# Shaping a minibinder against a NifU family Fe-S cluster assembly protein

The binder covers a surface of helices, loops and neighboring strands, where hydrophobic patches lie among lysines and arginines. This surface belongs to the target, a SUF system NifU family Fe-S cluster assembly protein from Gammaproteobacteria.

Target sequence: MATQKKTGNLKELYKKLVIEHARKPQNFGCMELHSDSSKGVNPLCGDKIKIYILQEKGHISKISFEGVGCAISIASASLLTETLKNQSVAQAKKYAKNFIMIMNSNHESSENKKKFNNRDLETLMAVKDFPTRIKCATLCWQTFLSAIEGKDIVVTTE

Starting binder, 92 residues: DEELDRLFDRMRRLPLPAPEFDPETRALLREAFKAQVRRRDRVSRRHPEDFPSFEEFKRDLRENPEVLRAFKHRFYGDFFPEFYEEEVRRLQ

Modelled complex:
């Protein structure tokens, strides 16, 4: 029976996930032809992220990011682009709002994690155990929402 | 490339507690370190108005042990937060 501590196994999966995306982030780069973009900063960690989106017929046909900062912020942005590419704008917005809500939530809910049906994002949510790192993981999702909603602001965690 | 390997080795040898990890993990961390530095360089060159100068940052890493030590804390803290969480919190 599964009496093993999930935290230990999850920490090893978390490490491997973050290292891999730090080495080879998905969809990294600027996008010359884009419909939406936004910048986000985390002044406490020094993270700076820019998200580029190309919307076509209500869908995200291309999405990319550039950034500097901690490996957690790079890994989160890498996963964001993998997850949201080719989704409808409406679905992508709901997805991002749910991720931010879960990461900022004080209670654990396996039901909420199952709504993502994405093992890598579930693994990244282990960062909730380290509160100073939550903003590293959520910055790019807030930046995505700013871009897709057409806001002309720099997103900040502070 | 040789400069980045030397810098990683200098960082690793700093007298700062680090978790034990196997040679495979060390090799992956070396590649992650080099990718992070190369990525910072590319982004700073392309968007100097949005991202701070990379050359001063690189010089500081090479020449200032306190800067390299702080970078080591942040770098390893990204992958092993359970090991460095308290110290990172104090820096916030």

Every structure and outcome here is computed, with nothing measured in a laboratory. Each round changes the reference, the best design so far, and only a predicted improvement replaces it.

## 1. R74Q

As modeled, R74Q appears to leave binding unaffected. In binder helix 4, Arg74 only grazes target Cys45 and Arg133, and glutamine stays similarly peripheral. Binder Asp78 loses a backbone hydrogen bond to target Tyr14 without evident cost. The starting design remains the reference.

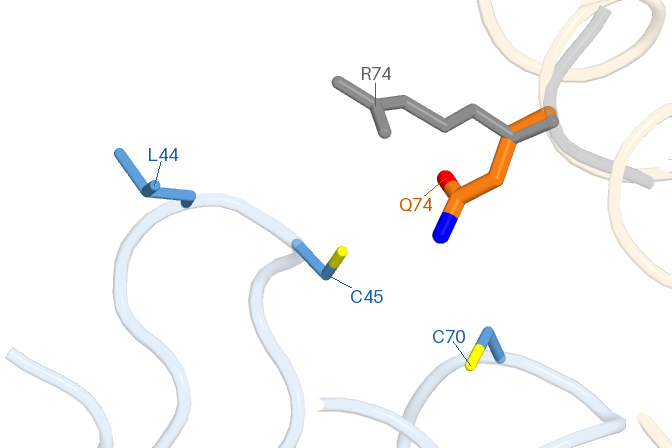
R74Q near target Leu44, Cys45 and Cys70, with the old side chain gray, the new one orange and target residues blue. Here and below, any dashes link polar atoms that lie close in one sampled model; the text follows the consensus of the predictions, so the two can differ.

## 2. P81I

According to the model, P81I likely enhances binding. Pro81, in binder helix 5, rests against target Tyr14 and Phe130. Isoleucine keeps both and reaches target Ile72 and Arg133, so its larger hydrophobic side chain probably fills this patch better. Salt bridges also appear from binder Asp50 and Glu82 to target Lys50 and Lys11, respectively. P81I is carried forward.

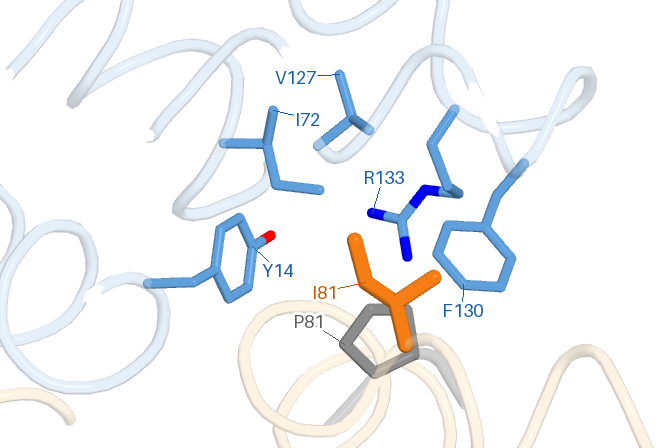
P81I among target Tyr14, Ile72, Phe130 and Arg133.

## 3. E31Q/A35Y/Q36Y

The binder with E31Q/A35Y/Q36Y is predicted to be a far weaker hit than the reference. In binder helix 2, Glu31 and Ala35 lie against target Arg23, while Gln36 hydrogen-bonds to the backbone of target Gly69. The variant cannot be placed reliably. Two tyrosines may crowd this face, but no single change can be blamed.

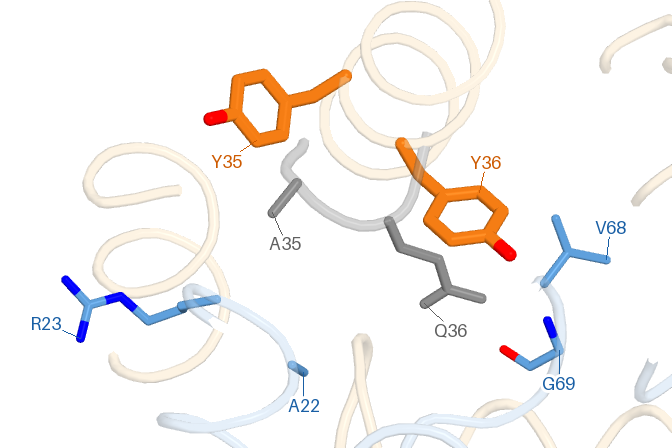
A35Y/Q36Y laid onto the earlier pose, beside target Ala22, Arg23, Val68 and Gly69.

## 4. R42V

Relative to the reference, R42V seems to leave predicted complex formation unaffected. Arg42 in binder helix 2 leans on target Phe28, whereas valine makes no lasting contact. That interaction looks dispensable, though the reference keeps its arginine.

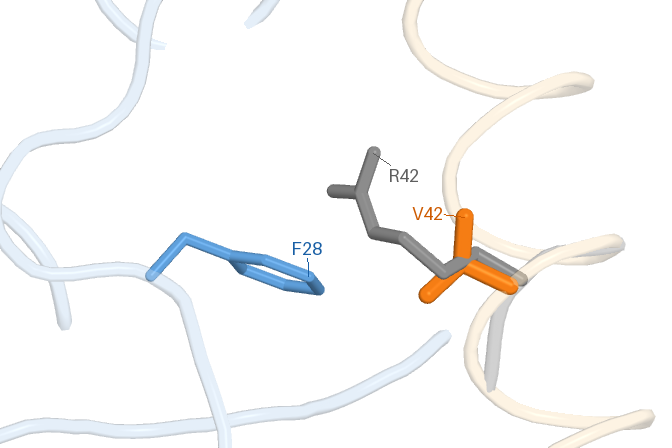
R42V beside target Phe28.

## 5. L28V

The change modeled here is L28V, and it appears to impair binding. Leu28 in binder helix 2 meets target Arg23, but the shorter valine meets target Ile19 instead. Leucine's shape may be better suited to the nonpolar stretch of the arginine side chain.

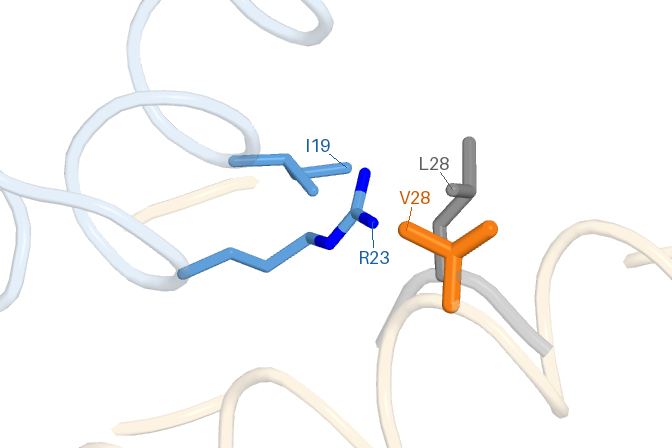
L28V with target Ile19 and Arg23.

## 6. L29Q

The model says L29Q likely diminishes binding greatly. Leu29 in binder helix 2 sits against target Ile19, which glutamine hardly reaches. A polar amide is probably a poor partner for that hydrocarbon side chain. Binder Arg74 gains contact with target Cys45, but binder Gly77 and Ile81 lose their links to target Arg133 and Ile72, respectively.

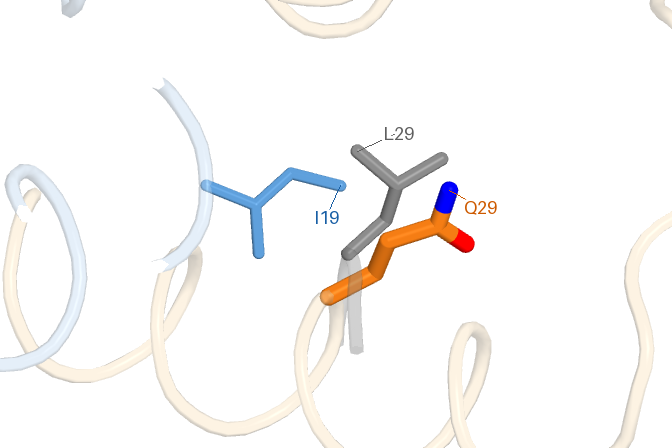
L29Q beside target Ile19.

## 7. Q36Y/D78W/E85F

With Q36Y/D78W/E85F, the binder is expected to be a much weaker hit. Asp78 in binder helix 4 nestles against target Cys70 and Ala71, hydrogen-bonds to the latter's backbone and pairs with target Arg133. Binder Gln36 and Glu85 hydrogen-bond to target Gly69 and Thr132, respectively. With all three made aromatic, no dependable arrangement emerges. Losing the aspartate is a plausible cause, though it is not tested alone.

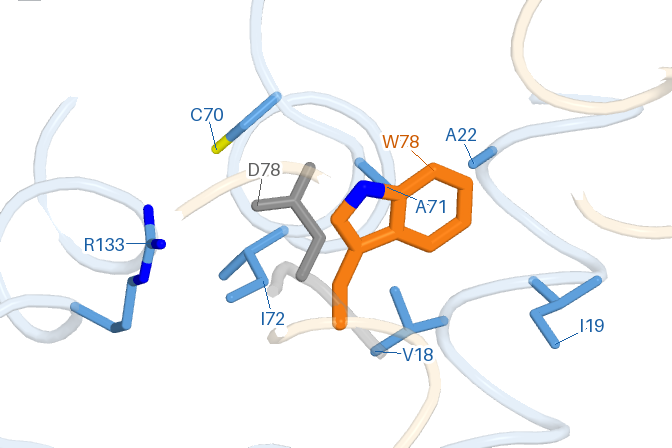
D78W with target Val18, Cys70, Ala71 and Arg133.

## 8. R39A

Compared with the reference, R39A seems to disfavor the modeled complex. Arg39 in binder helix 2 hydrogen-bonds to the backbone of target Ala22 and lies across target Pro25 and Phe28. Alanine retains only the Phe28 contact, suggesting that arginine's reach and polar tip are useful. A new contact between binder Ala32 and target Ala22 does not compensate.

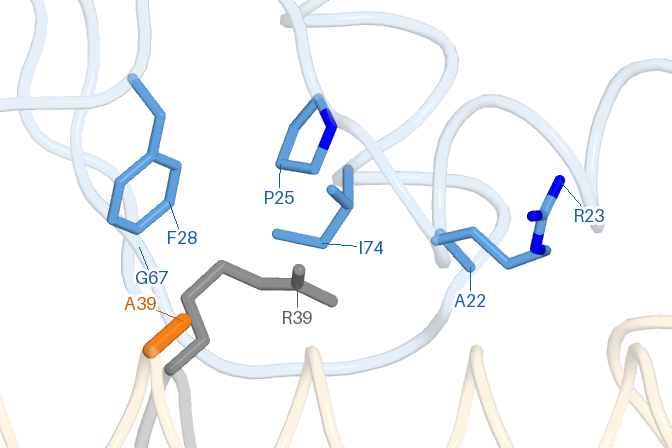
R39A among target Ala22, Pro25 and Phe28.

## 9. L28I

When L28I is modeled, it appears to impair binding severely. Like valine, isoleucine trades target Arg23 for Ile19, and binder Ile81 also loses target Ile72. Isoleucine matches leucine in size, so lost bulk cannot explain both results. Both replacements branch next to the backbone, which may suit this helix and its packing poorly. The contacts do not clearly explain why isoleucine costs more.

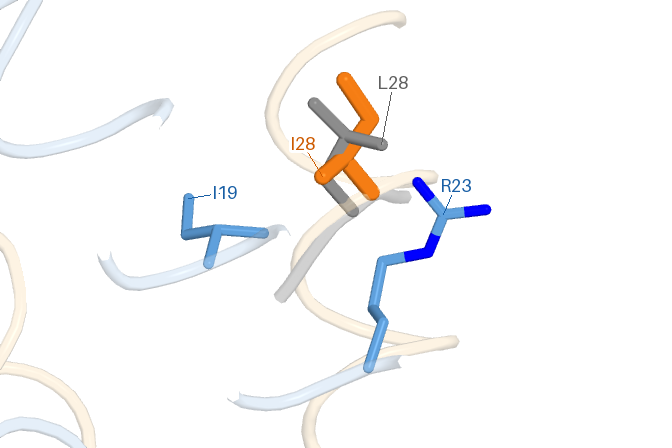
L28I with target Ile19 and Arg23.

## 10. D50L/E82F/E85S

From what the model says, D50L/E82F/E85S likely enhances binding. In binder helix 5, Glu82 touches target Lys11 and Phe130. Phenylalanine gives up the Lys11 salt bridge but keeps both neighbors and adds target Leu10 and Tyr14. Binder Ser85 retains target Phe130 while losing glutamate's hydrogen bond to target Thr132. In a binder loop, Leu50 merely brushes target Lys48, where aspartate paired with target Lys39 and Lys50.

Broader hydrophobic packing may outweigh the lost polar contacts, though the individual contributions are not separated. All three changes join P81I in the reference.

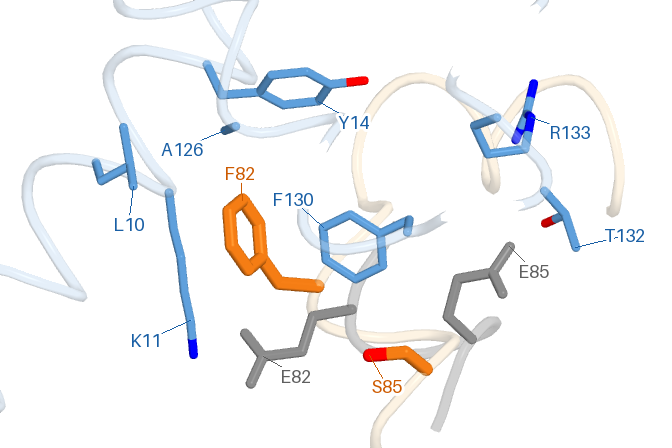
E82F/E85S among target Leu10, Lys11, Tyr14, Phe130 and Thr132.

## 11. L50E

The L50E binder is a weaker predicted hit than the reference. Glutamate replaces leucine's glancing contact at target Lys48 with a salt bridge to target Lys39, while binder Phe82 loses target Leu10. The charge pair may not repay the cost of shedding water, so a new salt bridge is no guarantee of improvement.

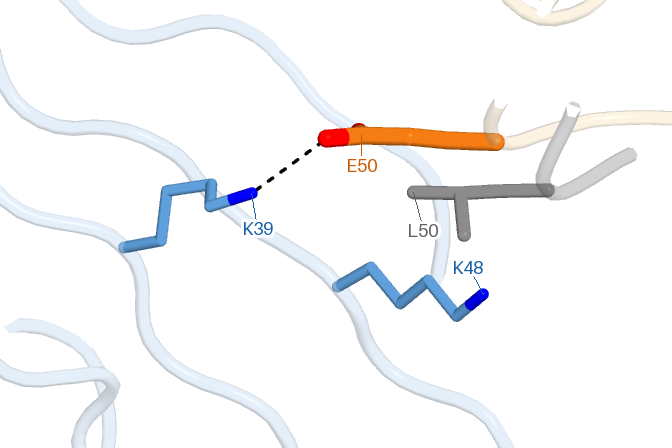
L50E near target Lys39 and Lys48.

## 12. A32V/R39N/L50E

Against the reference, A32V/R39N/L50E is computed to strongly disfavor complex formation. In binder helix 2, Val32 contacts target Ile19 where alanine met Ala22, and Asn39 only skims arginine's former partners. Binder Glu50 pairs with target Lys50. The whole binder shifts, separating its Leu28 from target Arg23 and its Leu29 from target Ile19. Since L50E alone costs less, the helix changes probably add to the damage.

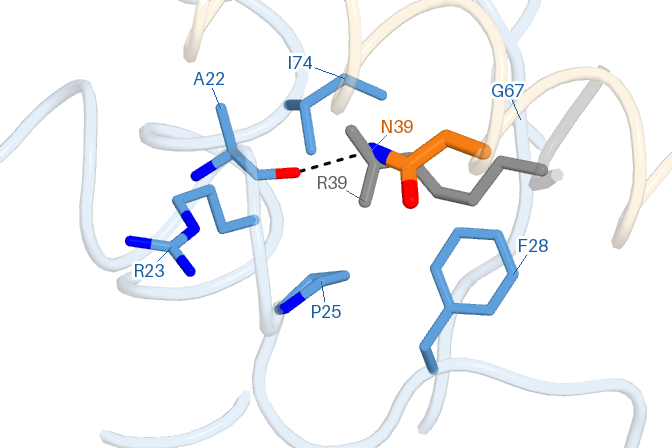
R39N among target Ala22, Arg23, Pro25 and Phe28.

## 13. A32V/R74Q/V88A

Here A32V/R74Q/V88A is modeled, and it appears to impair binding sharply. Binder Val32 meets target Ile19 and Arg23 in place of Ala22, while binder Thr25 and Leu28 lose target Lys15 and Arg23, respectively. Binder Gln74 gains a hydrogen bond to the backbone of target Cys45, and binder position 88 has no persistent contact either way. R74Q was neutral earlier, so crowding by Val32 is the likeliest cause, although unproven.

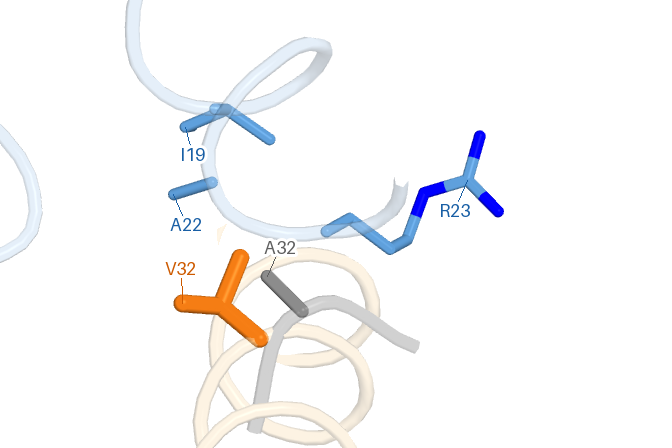
A32V beside target Ile19, Ala22 and Arg23.

## 14. R39N/L50E/F82E

The model indicates that R39N/L50E/F82E likely diminishes binding. Binder Asn39 keeps only target Phe28, and binder Glu82 lacks phenylalanine's contacts with target Leu10 and Tyr14. Binder Glu50 forms salt bridges to target Lys39 and Lys50 and a backbone hydrogen bond to target Lys48, apparently without making up the difference. The drop is milder than in round 12, which again casts suspicion on A32V.

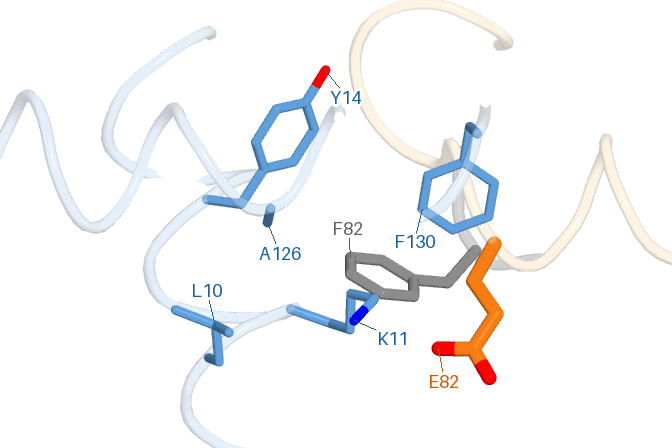
F82E among target Leu10, Lys11, Tyr14 and Phe130.

## 15. T25V/V43R/D78Y

A binder carrying T25V/V43R/D78Y is predicted to be a far weaker hit. In binder helix 2, Thr25 touches target Lys15 and Val43 touches target Val68, while binder Asp78 pairs with target Arg133. The variant has no trustworthy placement, so its contacts are unknown. An aromatic ring at binder position 78 may again be at fault, as may a long, charged side chain at 43.

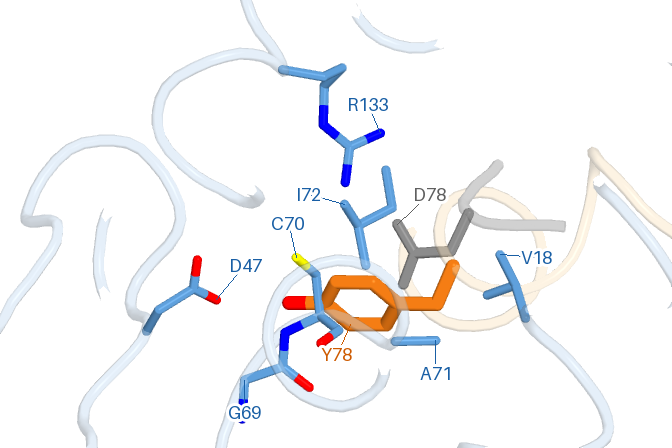
D78Y laid onto the earlier pose, with target Cys70, Ala71, Ile72 and Arg133.

## What the target wants

The best design carries D50L/P81I/E82F/E85S. It is predicted to bind far better than the start, with a confidently modeled interface.

Final sequence: DEELDRLFDRMRRLPLPAPEFDPETRALLREAFKAQVRRRDRVSRRHPELFPSFEEFKRDLRENPEVLRAFKHRFYGDFFIFFYSEEVRRLQ

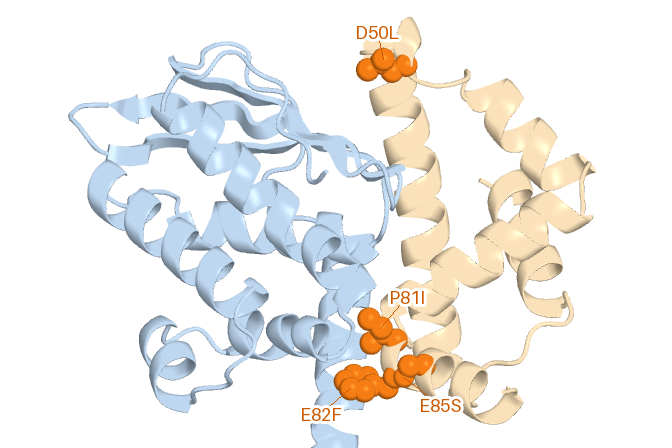
The final complex, with the target pale blue, the binder pale orange and side chains that differ from the start as orange spheres.

The predictions favor hydrophobic side chains against target Tyr14 and Phe130: isoleucine at binder position 81 and probably phenylalanine at 82. Along binder helix 2, they favor Leu28 against target Arg23, Leu29 against target Ile19, and Arg39 reaching the backbone of target Ala22. Binder position 50 does better with leucine than glutamate, while positions 42 and 74 tolerate the substitutions tried singly.

Combined changes suggest, less firmly, keeping binder Ala32 and Ala35 small and retaining binder Asp78 opposite target Arg133. Binder Phe79 covers target Val18, Ile19, Ala22 and Ala71, but is untested. On the binder, the predictions discourage valine or isoleucine at 28, glutamine at 29, shorter side chains at 39 and, tentatively, bulky aromatics at 35, 36 and 78.